Interviewer: The target is an Hpt domain-containing protein from Hypnocyclicus thermotrophus, possibly just one domain of it. The binder is a nanobody, numbered sequentially along its chain.

Target sequence: MVIIMTNEELKKIFLENNNKILNNLDKNNDNYRQAIHKLCSIAMCFDDDIVIDLSIEIAENKENKKLVKEKLDNLNNYIQINYKNY

Starting nanobody: QVQLVESGGGLVQAGGSLRLSCAASGAVSSLALVTWFRQAPGKEREFVAAVILRVGLITYLPSVKGRFTISRDNAKNTVYLQMSSLKPEDTAVYYCGGLRLSDGGRTEPKRYWGQGTQVTVSS

A model of the two together, with the target as the first chain:
């Protein structure tokens, strides 16, 4: 009864959630806070300490929108380079 | 530099409960995250639950949400996993993992592991 998530689905969901964060950077609303929380949850599924480290830095600094954007851009680039065949 | 020791595993019947402990020693102030993982025979390691220590954000694997609860005792540098309504598919070795962050890229992130504790749920 557990739905099996493929690596392609994991990457897709992660990047979609990252875009949700980017689209809400100038808003301090529940969508932004939920997307930040979801970021950490999805990151745990990668079992990759670089992905997790960047995600936690974002979550711990969610009010610093410049830092969030910078770290999120780094995270997206890391995913594109290291998980391109997902 | 950080040592993690799991305890509290054992054999329990389906529907039963166990509380796992993850005791940290050494440079414990350097940890940003404590994670519970599990690994069943023939399967890959699976995330179970985590707490981001500085902000208290807690995340669960969906299949355990509502049955498992993470908590902590900061005076004892210990994180707990309270497991309830246990099912045979929860059978695994449970590991506690700690993560020290990269400090904004100044260092590499560092993962610390305990030895694991066996949880066996009989039907």
């Amino acid at each position: 009864m557990v739905i099996i998530m493929t690596n392609e689905e994991l990457k897709k969901i992660f990047l979609e959630n990252n875009n949700k964060i980017l689209n809400n950077l100038d808003k301090n609303n529940d969508n932004y806070r939920q997307a930040i929380h979801k970021l950490c949850s999805i990151a745990m599924c990668f079992d990759d300490d670089i992905v997790i480290d960047l995600s936690i830095e974002i979550a711990e600094n969610k009010e610093n929108k410049k830092l969030v954007k910078e770290k999120l851009d780094n995270l997206n680039n890391y995913i594109q380079i290291n998980y391109k065949n997902y | 530099q950080v040592q993690l020791v799991e305890s509290g595993g054992g054999l329990v019947q389906a529907g039963g409960s166990l509380r796992l402990s993850c005791a940290a020693s050494g440079a414990v102030s350097s940890l940003a995250l404590v994670t519970w993982f599990r690994q069943a025979p023939g399967k890959e390691r699976e995330f179970v639950a985590a707490v981001i220590l500085r902000v208290g954000l807690i995340t669960y694997l969906p299949s355990v949400k509502g049955r498992f609860t993470i908590s902590r005792d900061n005076a004892k540098n210990t994180v707990y996993l309270q497991m309830s309504s246990l099912k045979p598919e929860d059978t695994a070795v449970y590991y506690c993992g700690g993560l020290r962050l990269s400090d904004g890229g100044r260092t590499e992130p560092k993962r610390y592991w305990g030895q694991g504790t066996q949880v066996t749920v009989s039907s």

What is the site like?

Designer: It is mostly helical. One stretch of the target carries H37, C40, S41 and M44. After D47, in a loop, comes an acidic stretch where D49, D53, E57 and E60 are interspersed with I50, I52, I56 and A59. All structures and binding outcomes here come from computation, not measurement.

Interviewer: The first round is R100E/D103G, in the binder's CDR3. R100 has no steady contact, and D103 only grazes the target's E57. Where is the variant predicted to stand against the start?

Designer: Ahead, so it becomes the incumbent, the design to beat. E100 makes no steady contact either and G103 still grazes E57, so contacts don't explain the gain.

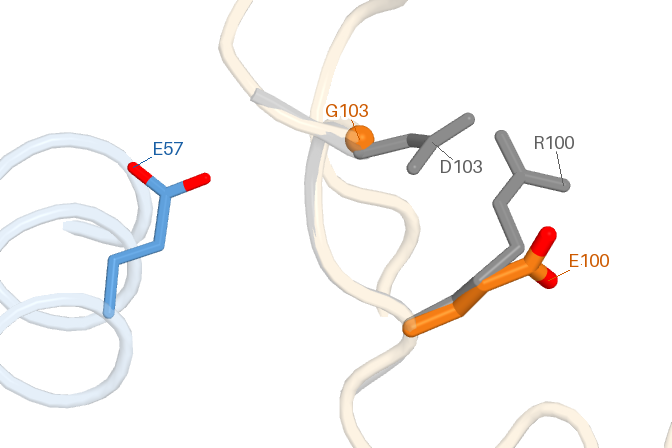
D103G and R100E near the target's E57, with old side chains gray, new ones orange and target residues blue. Here and below, any dashes link polar atoms that lie close in one sampled model; the description keeps to bonds found in a majority of the models.

Interviewer: Next is S102N/R111V, also in CDR3. S102 hydrogen-bonds to the target's D53 through backbone and side chain, and R111 forms a salt bridge with D49. Does predicted binding at least match the incumbent's?

Designer: No, it falls far short, and the model cannot place the binder reliably. Valine cannot form the salt bridge and asparagine may fit D53 poorly, but either mutation could be responsible.

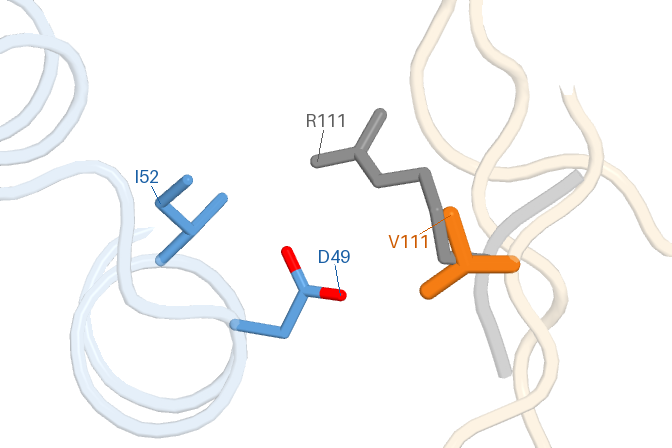
R111V, laid onto the earlier pose, with the target's D49 and I52.

Interviewer: L33, in the binder's CDR1, rests against the target's M44 and I56. After L33M, is the binder expected to attach better?

Designer: No, much less well. M33 keeps M44 but trades I56 for the target's I52. In CDR2, the binder's I52 and T59 pick up M44, while V55 loses E60 and I58 loses its backbone hydrogen bond to H37. Methionine is hydrophobic too, so leucine's shorter, branched shape probably matters.

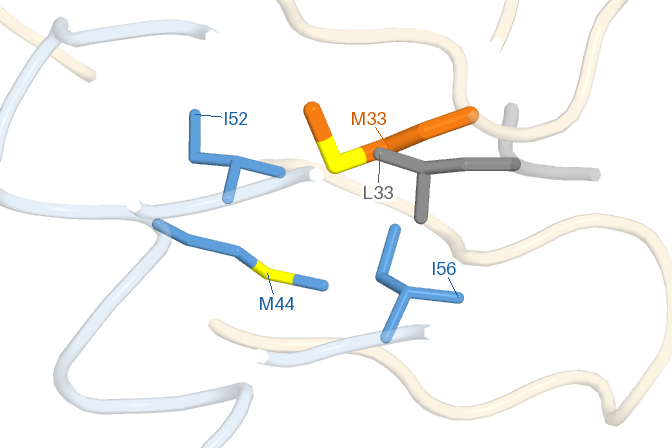
L33M with the target's M44, I52 and I56.

Interviewer: P109, in CDR3, lies against the target's D49, I50 and D53. Good or bad for predicted binding: P109K?

Designer: Very bad, with no dependable pose. Lysine might seem suited to those aspartates, but proline's compact ring probably both fits this spot and holds the loop in shape.

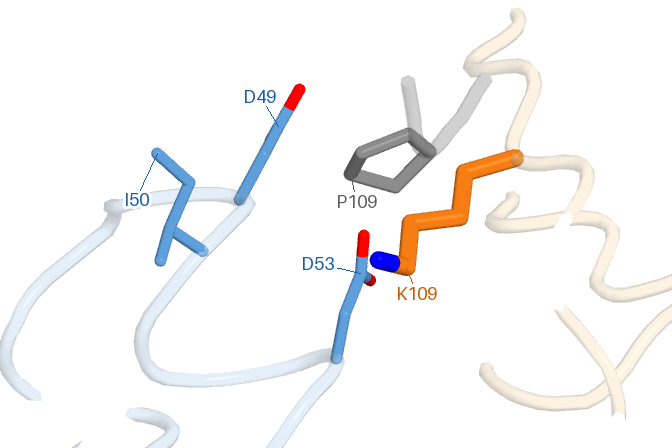
P109K with the target's D49, I50 and D53.

Interviewer: The binder's I58 and G104 make backbone hydrogen bonds to the target's H37 and E57, respectively. Before I order I58V/G104R, is it predicted to hurt binding?

Designer: No, it's essentially neutral, and the incumbent stays. V58 only brushes H37, and R104 finds no steady partner. Those bonds may be dispensable here, unless something offsets their loss.

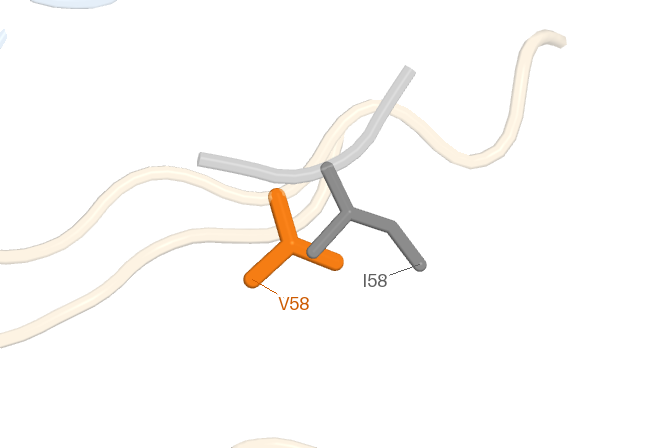
I58V, with no target residue close enough to be drawn.

Interviewer: Now L101R/G104N, in CDR3. L101 sits against the target's D53 and I56, and G104 has that bond to E57. Where does the prediction put this variant?

Designer: Ahead of the incumbent, which it replaces. R101 forms salt bridges with D53, E57 and E60, hydrogen-bonds to the backbone of D53 and still lies against I56. N104 has no steady contact. Elsewhere, the binder's L57 gains C40 and E108 gains I50. Arginine plausibly helps by pairing a long hydrocarbon stem with a positive tip, though the two mutations aren't separated.

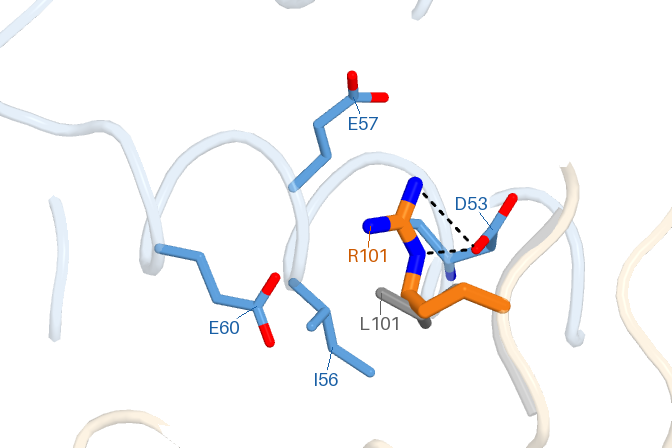
L101R with the target's D53, I56, E57 and E60.

Interviewer: In CDR2, R54 and V55 both lean on the target's E60. I need a binder at least as good as the incumbent. Is R54H/V55F predicted to clear that bar?

Designer: No, it falls short. H54 hardly reaches E60, while F55 covers A59 and E60. The binder's I52 gains M44, but L33 loses I56, L57 loses H37 and R101 loses its bridge to E57. Less positive charge or more bulk may unsettle the interface.

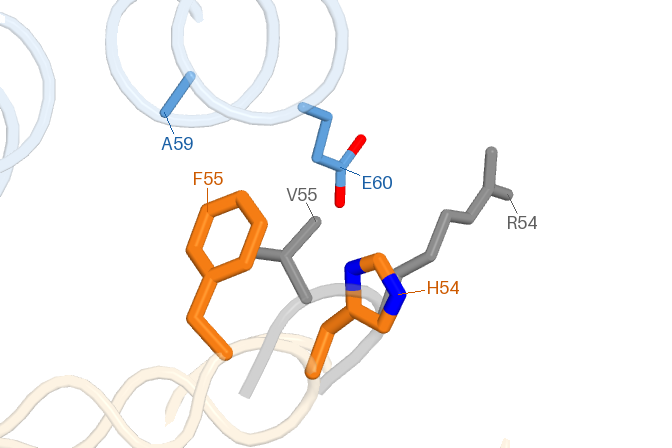
V55F and R54H with the target's A59 and E60.

Interviewer: With S102 bonded to the target's D53 and E108 resting on I50, does the modelled binder attach better after S102V/E108D?

Designer: No, far less well. V102 has no steady contact, and the shorter D108 just grazes I50. L99 gains D53, but L57 loses C40, and R101 loses I56 and its E57 bridge. Serine's small hydroxyl side chain may anchor the loop, though E108D could share the blame.

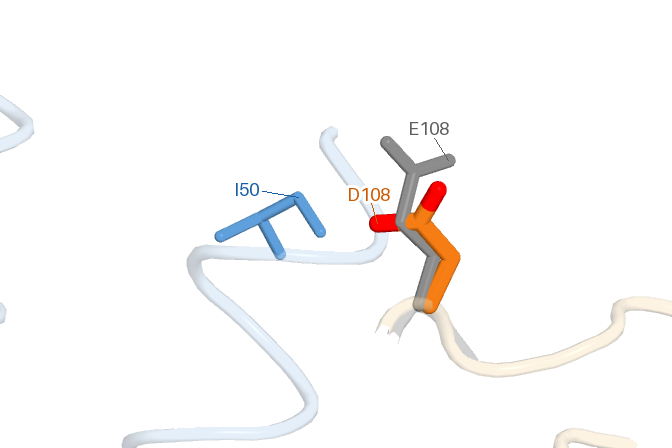
E108D with the target's I50.

Interviewer: In CDR3, L99 contacts the target's D49 and I52, and R101 bridges D53, E57 and E60. Is L99R/R101I predicted to be good or bad?

Designer: Very bad. R99 keeps leucine's contacts and adds salt bridges to D49 and D53, but I101 retains only I56. S102 loses its backbone bond to D53, and E108 and P109 both leave I50. A positive charge at 99 apparently cannot replace one at 101.

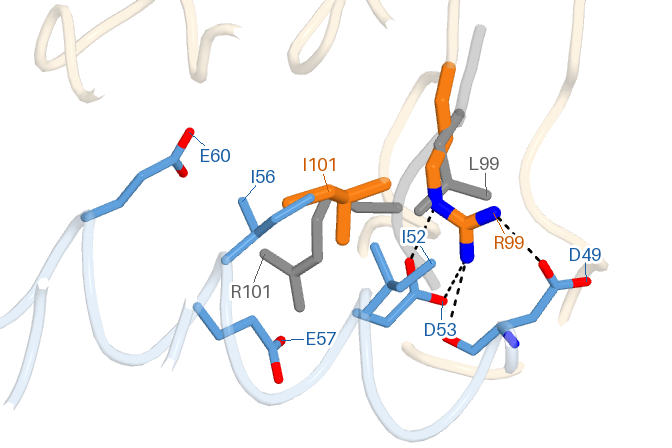
L99R and R101I with the target's D49, I52, D53, I56, E57 and E60.

Interviewer: E100R/R101L restores two starting residues. E100 has no steady contact, while R101 holds those acids. If I order it, should I expect binding to suffer?

Designer: Yes, heavily, by the prediction. R100 finds no partner, L101 touches only I56, and the binder shifts, with V55 leaving E60 and E108 leaving I50. Net charge is unchanged, which suggests that the arginine's position is what counts.

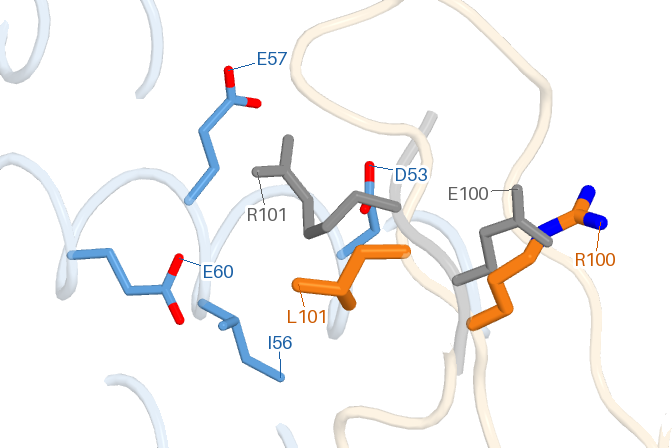
R101L and E100R with the target's D53, I56, E57 and E60.

Interviewer: P109 lies on the target's D49, I50 and D53, and R111 pairs with D49. Where does P109V/R111S stand in predicted binding?

Designer: Far behind the incumbent, with no trustworthy pose. Losing the proline ring, the salt bridge or both may loosen this end of CDR3.

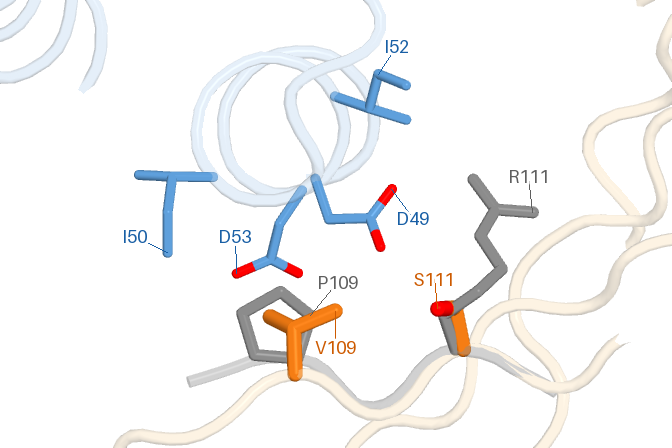
P109V and R111S, laid onto the earlier pose, with the target's D49, I50, I52 and D53.

Interviewer: In CDR2, A50 touches the target's M44, and L57 touches H37 and C40. Is A50D/L57Q expected to at least match the incumbent?

Designer: No, it misses by a wide margin. D50 scarcely meets M44, and Q57 keeps only H37. The binder shifts, losing the framework contacts of R45 with D47 and F47 with M44, plus T59's hydrogen bond to S41. A charge beside the hydrophobic M44 is a likely cause, though it isn't tested alone.

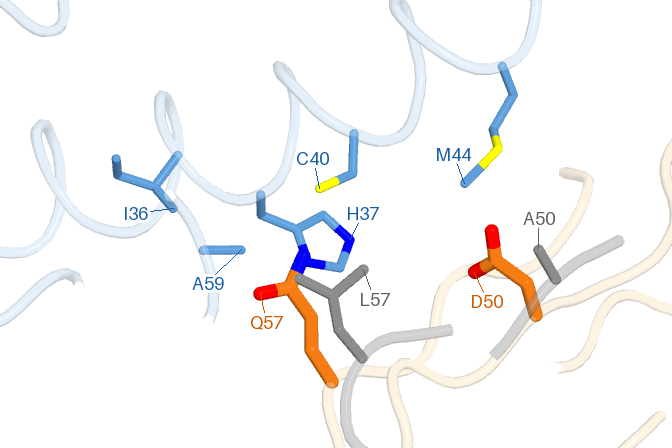
L57Q and A50D with the target's I36, H37, C40, M44 and A59.

Interviewer: T59, in CDR2, touches and hydrogen-bonds to the target's S41. After T59M, is the binder predicted to attach better?

Designer: Yes, it attaches better in the prediction and becomes the incumbent. M59 gives up the hydrogen bond but spreads across C40, S41 and M44. That nonpolar coverage seems to outweigh the bond and the other lost contacts: A50 with M44, L57 with C40, and E108 with I50.

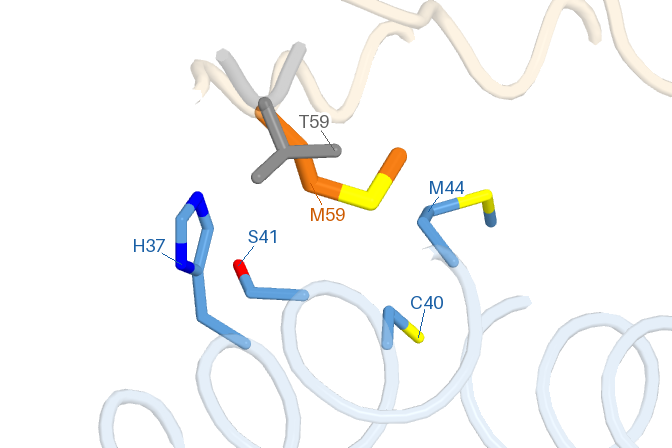
T59M with the target's H37, C40, S41 and M44.

Interviewer: The binder's R54 now forms a salt bridge with the target's E60, which V55 also touches. Good or bad in the model: R54Y/V55I?

Designer: Bad. Y54 lies against E60 without a salt bridge, I55 adds A59, and L57 regains C40. Both variants here remove arginine and enlarge residue 55, so either lost charge or added bulk could explain the decline.

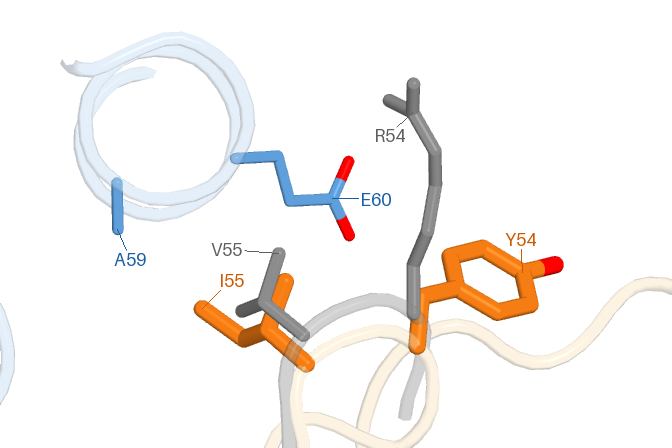
V55I and R54Y with the target's A59 and E60.

Interviewer: In CDR1, L33 contacts the target's M44 and I56, and T35 just brushes M44. Before I order L33K/T35L, is it predicted to hurt?

Designer: Yes, predicted binding suffers badly, and no reliable pose emerges. Lysine brings charge to a hydrophobic patch and, like methionine, lacks leucine's branching. The larger L35 may also crowd it.

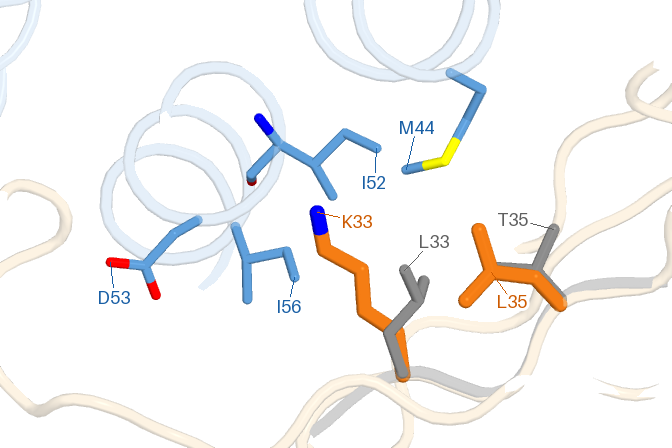
L33K and T35L, laid onto the earlier pose, with the target's M44, I52, D53 and I56.

Interviewer: The binder's L57 rests on the target's H37, and I58 bonds to it through the backbone. Where is L57Q/I58S predicted to stand?

Designer: Behind the incumbent. Q57 adds hydrogen bonds to H37 and A50 regains M44, but S58 only skims H37. In CDR3, R101 loses its packing and hydrogen bond with D53, and S102 its backbone bond. Making this pair polar may alter how the whole binder sits.

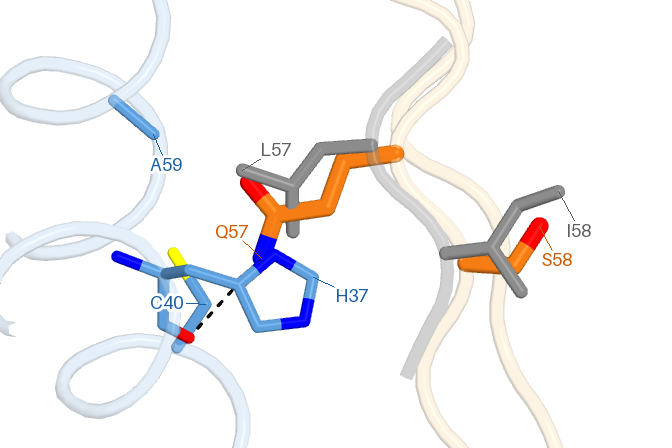
L57Q and I58S with the target's H37, C40 and A59.

Interviewer: R101 bridges the target's D53, E57 and E60, and S102 hydrogen-bonds to D53. Is R101D/S102A predicted to be at least as good as the incumbent?

Designer: No, it falls far short, and the binder's placement is uncertain. Aspartate would probably be repelled by those acids, and alanine lacks serine's hydroxyl.

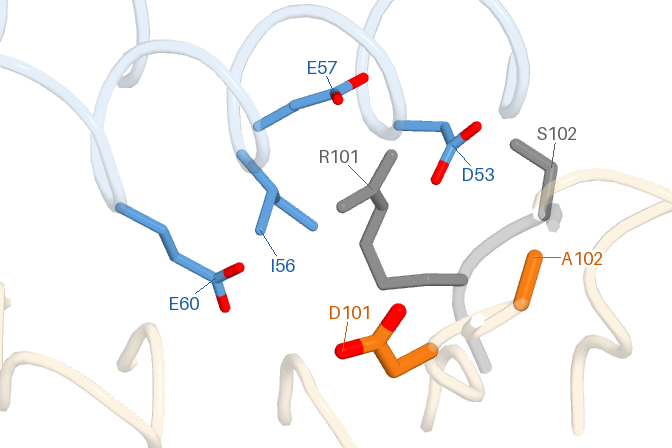
R101D and S102A, laid onto the earlier pose, with the target's D53, I56, E57 and E60.

Interviewer: Which design comes out best?

Designer: The one carrying T59M/R100E/L101R/D103G/G104N. It is predicted to bind far better than the start, and its interface is modelled with confidence.

Its sequence: QVQLVESGGGLVQAGGSLRLSCAASGAVSSLALVTWFRQAPGKEREFVAAVILRVGLIMYLPSVKGRFTISRDNAKNTVYLQMSSLKPEDTAVYYCGGLERSGNGRTEPKRYWGQGTQVTVSS

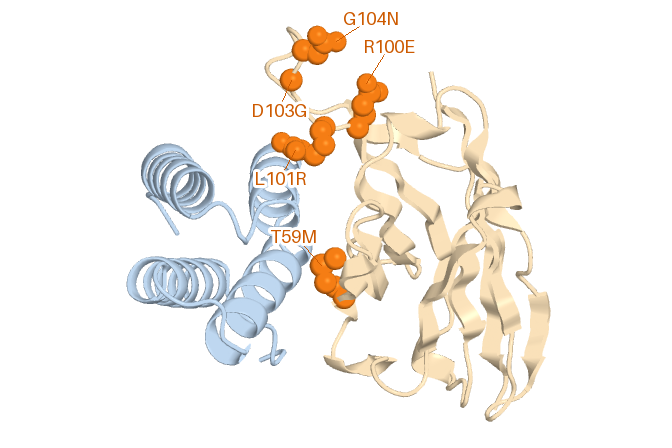
The final complex, target pale blue and binder pale orange, with side chains that differ from the start as orange spheres.

Interviewer: What does this target want from a binder?

Designer: The predictions favor hydrophobic cover for the target's C40, M44 and I56, supplied by the binder's L33, F47, I52 and M59. They favor arginines that reach the acids: R101 for D53, E57 and E60, R111 for D49, R54 for E60 and R45 for D47. They also favor keeping S102's hydroxyl on D53, P109's ring against I50, and the nonpolar L57 by H37 and L99 by the target's I52.

Only the preferences at 33, 59 and 109 rest on single mutations; the others are inferred from pairs or contacts. The predictions argue against charges beside M44, an acid at 101, moving that arginine along the loop, and replacing L33 or P109, even with residues whose chemistry looks suitable.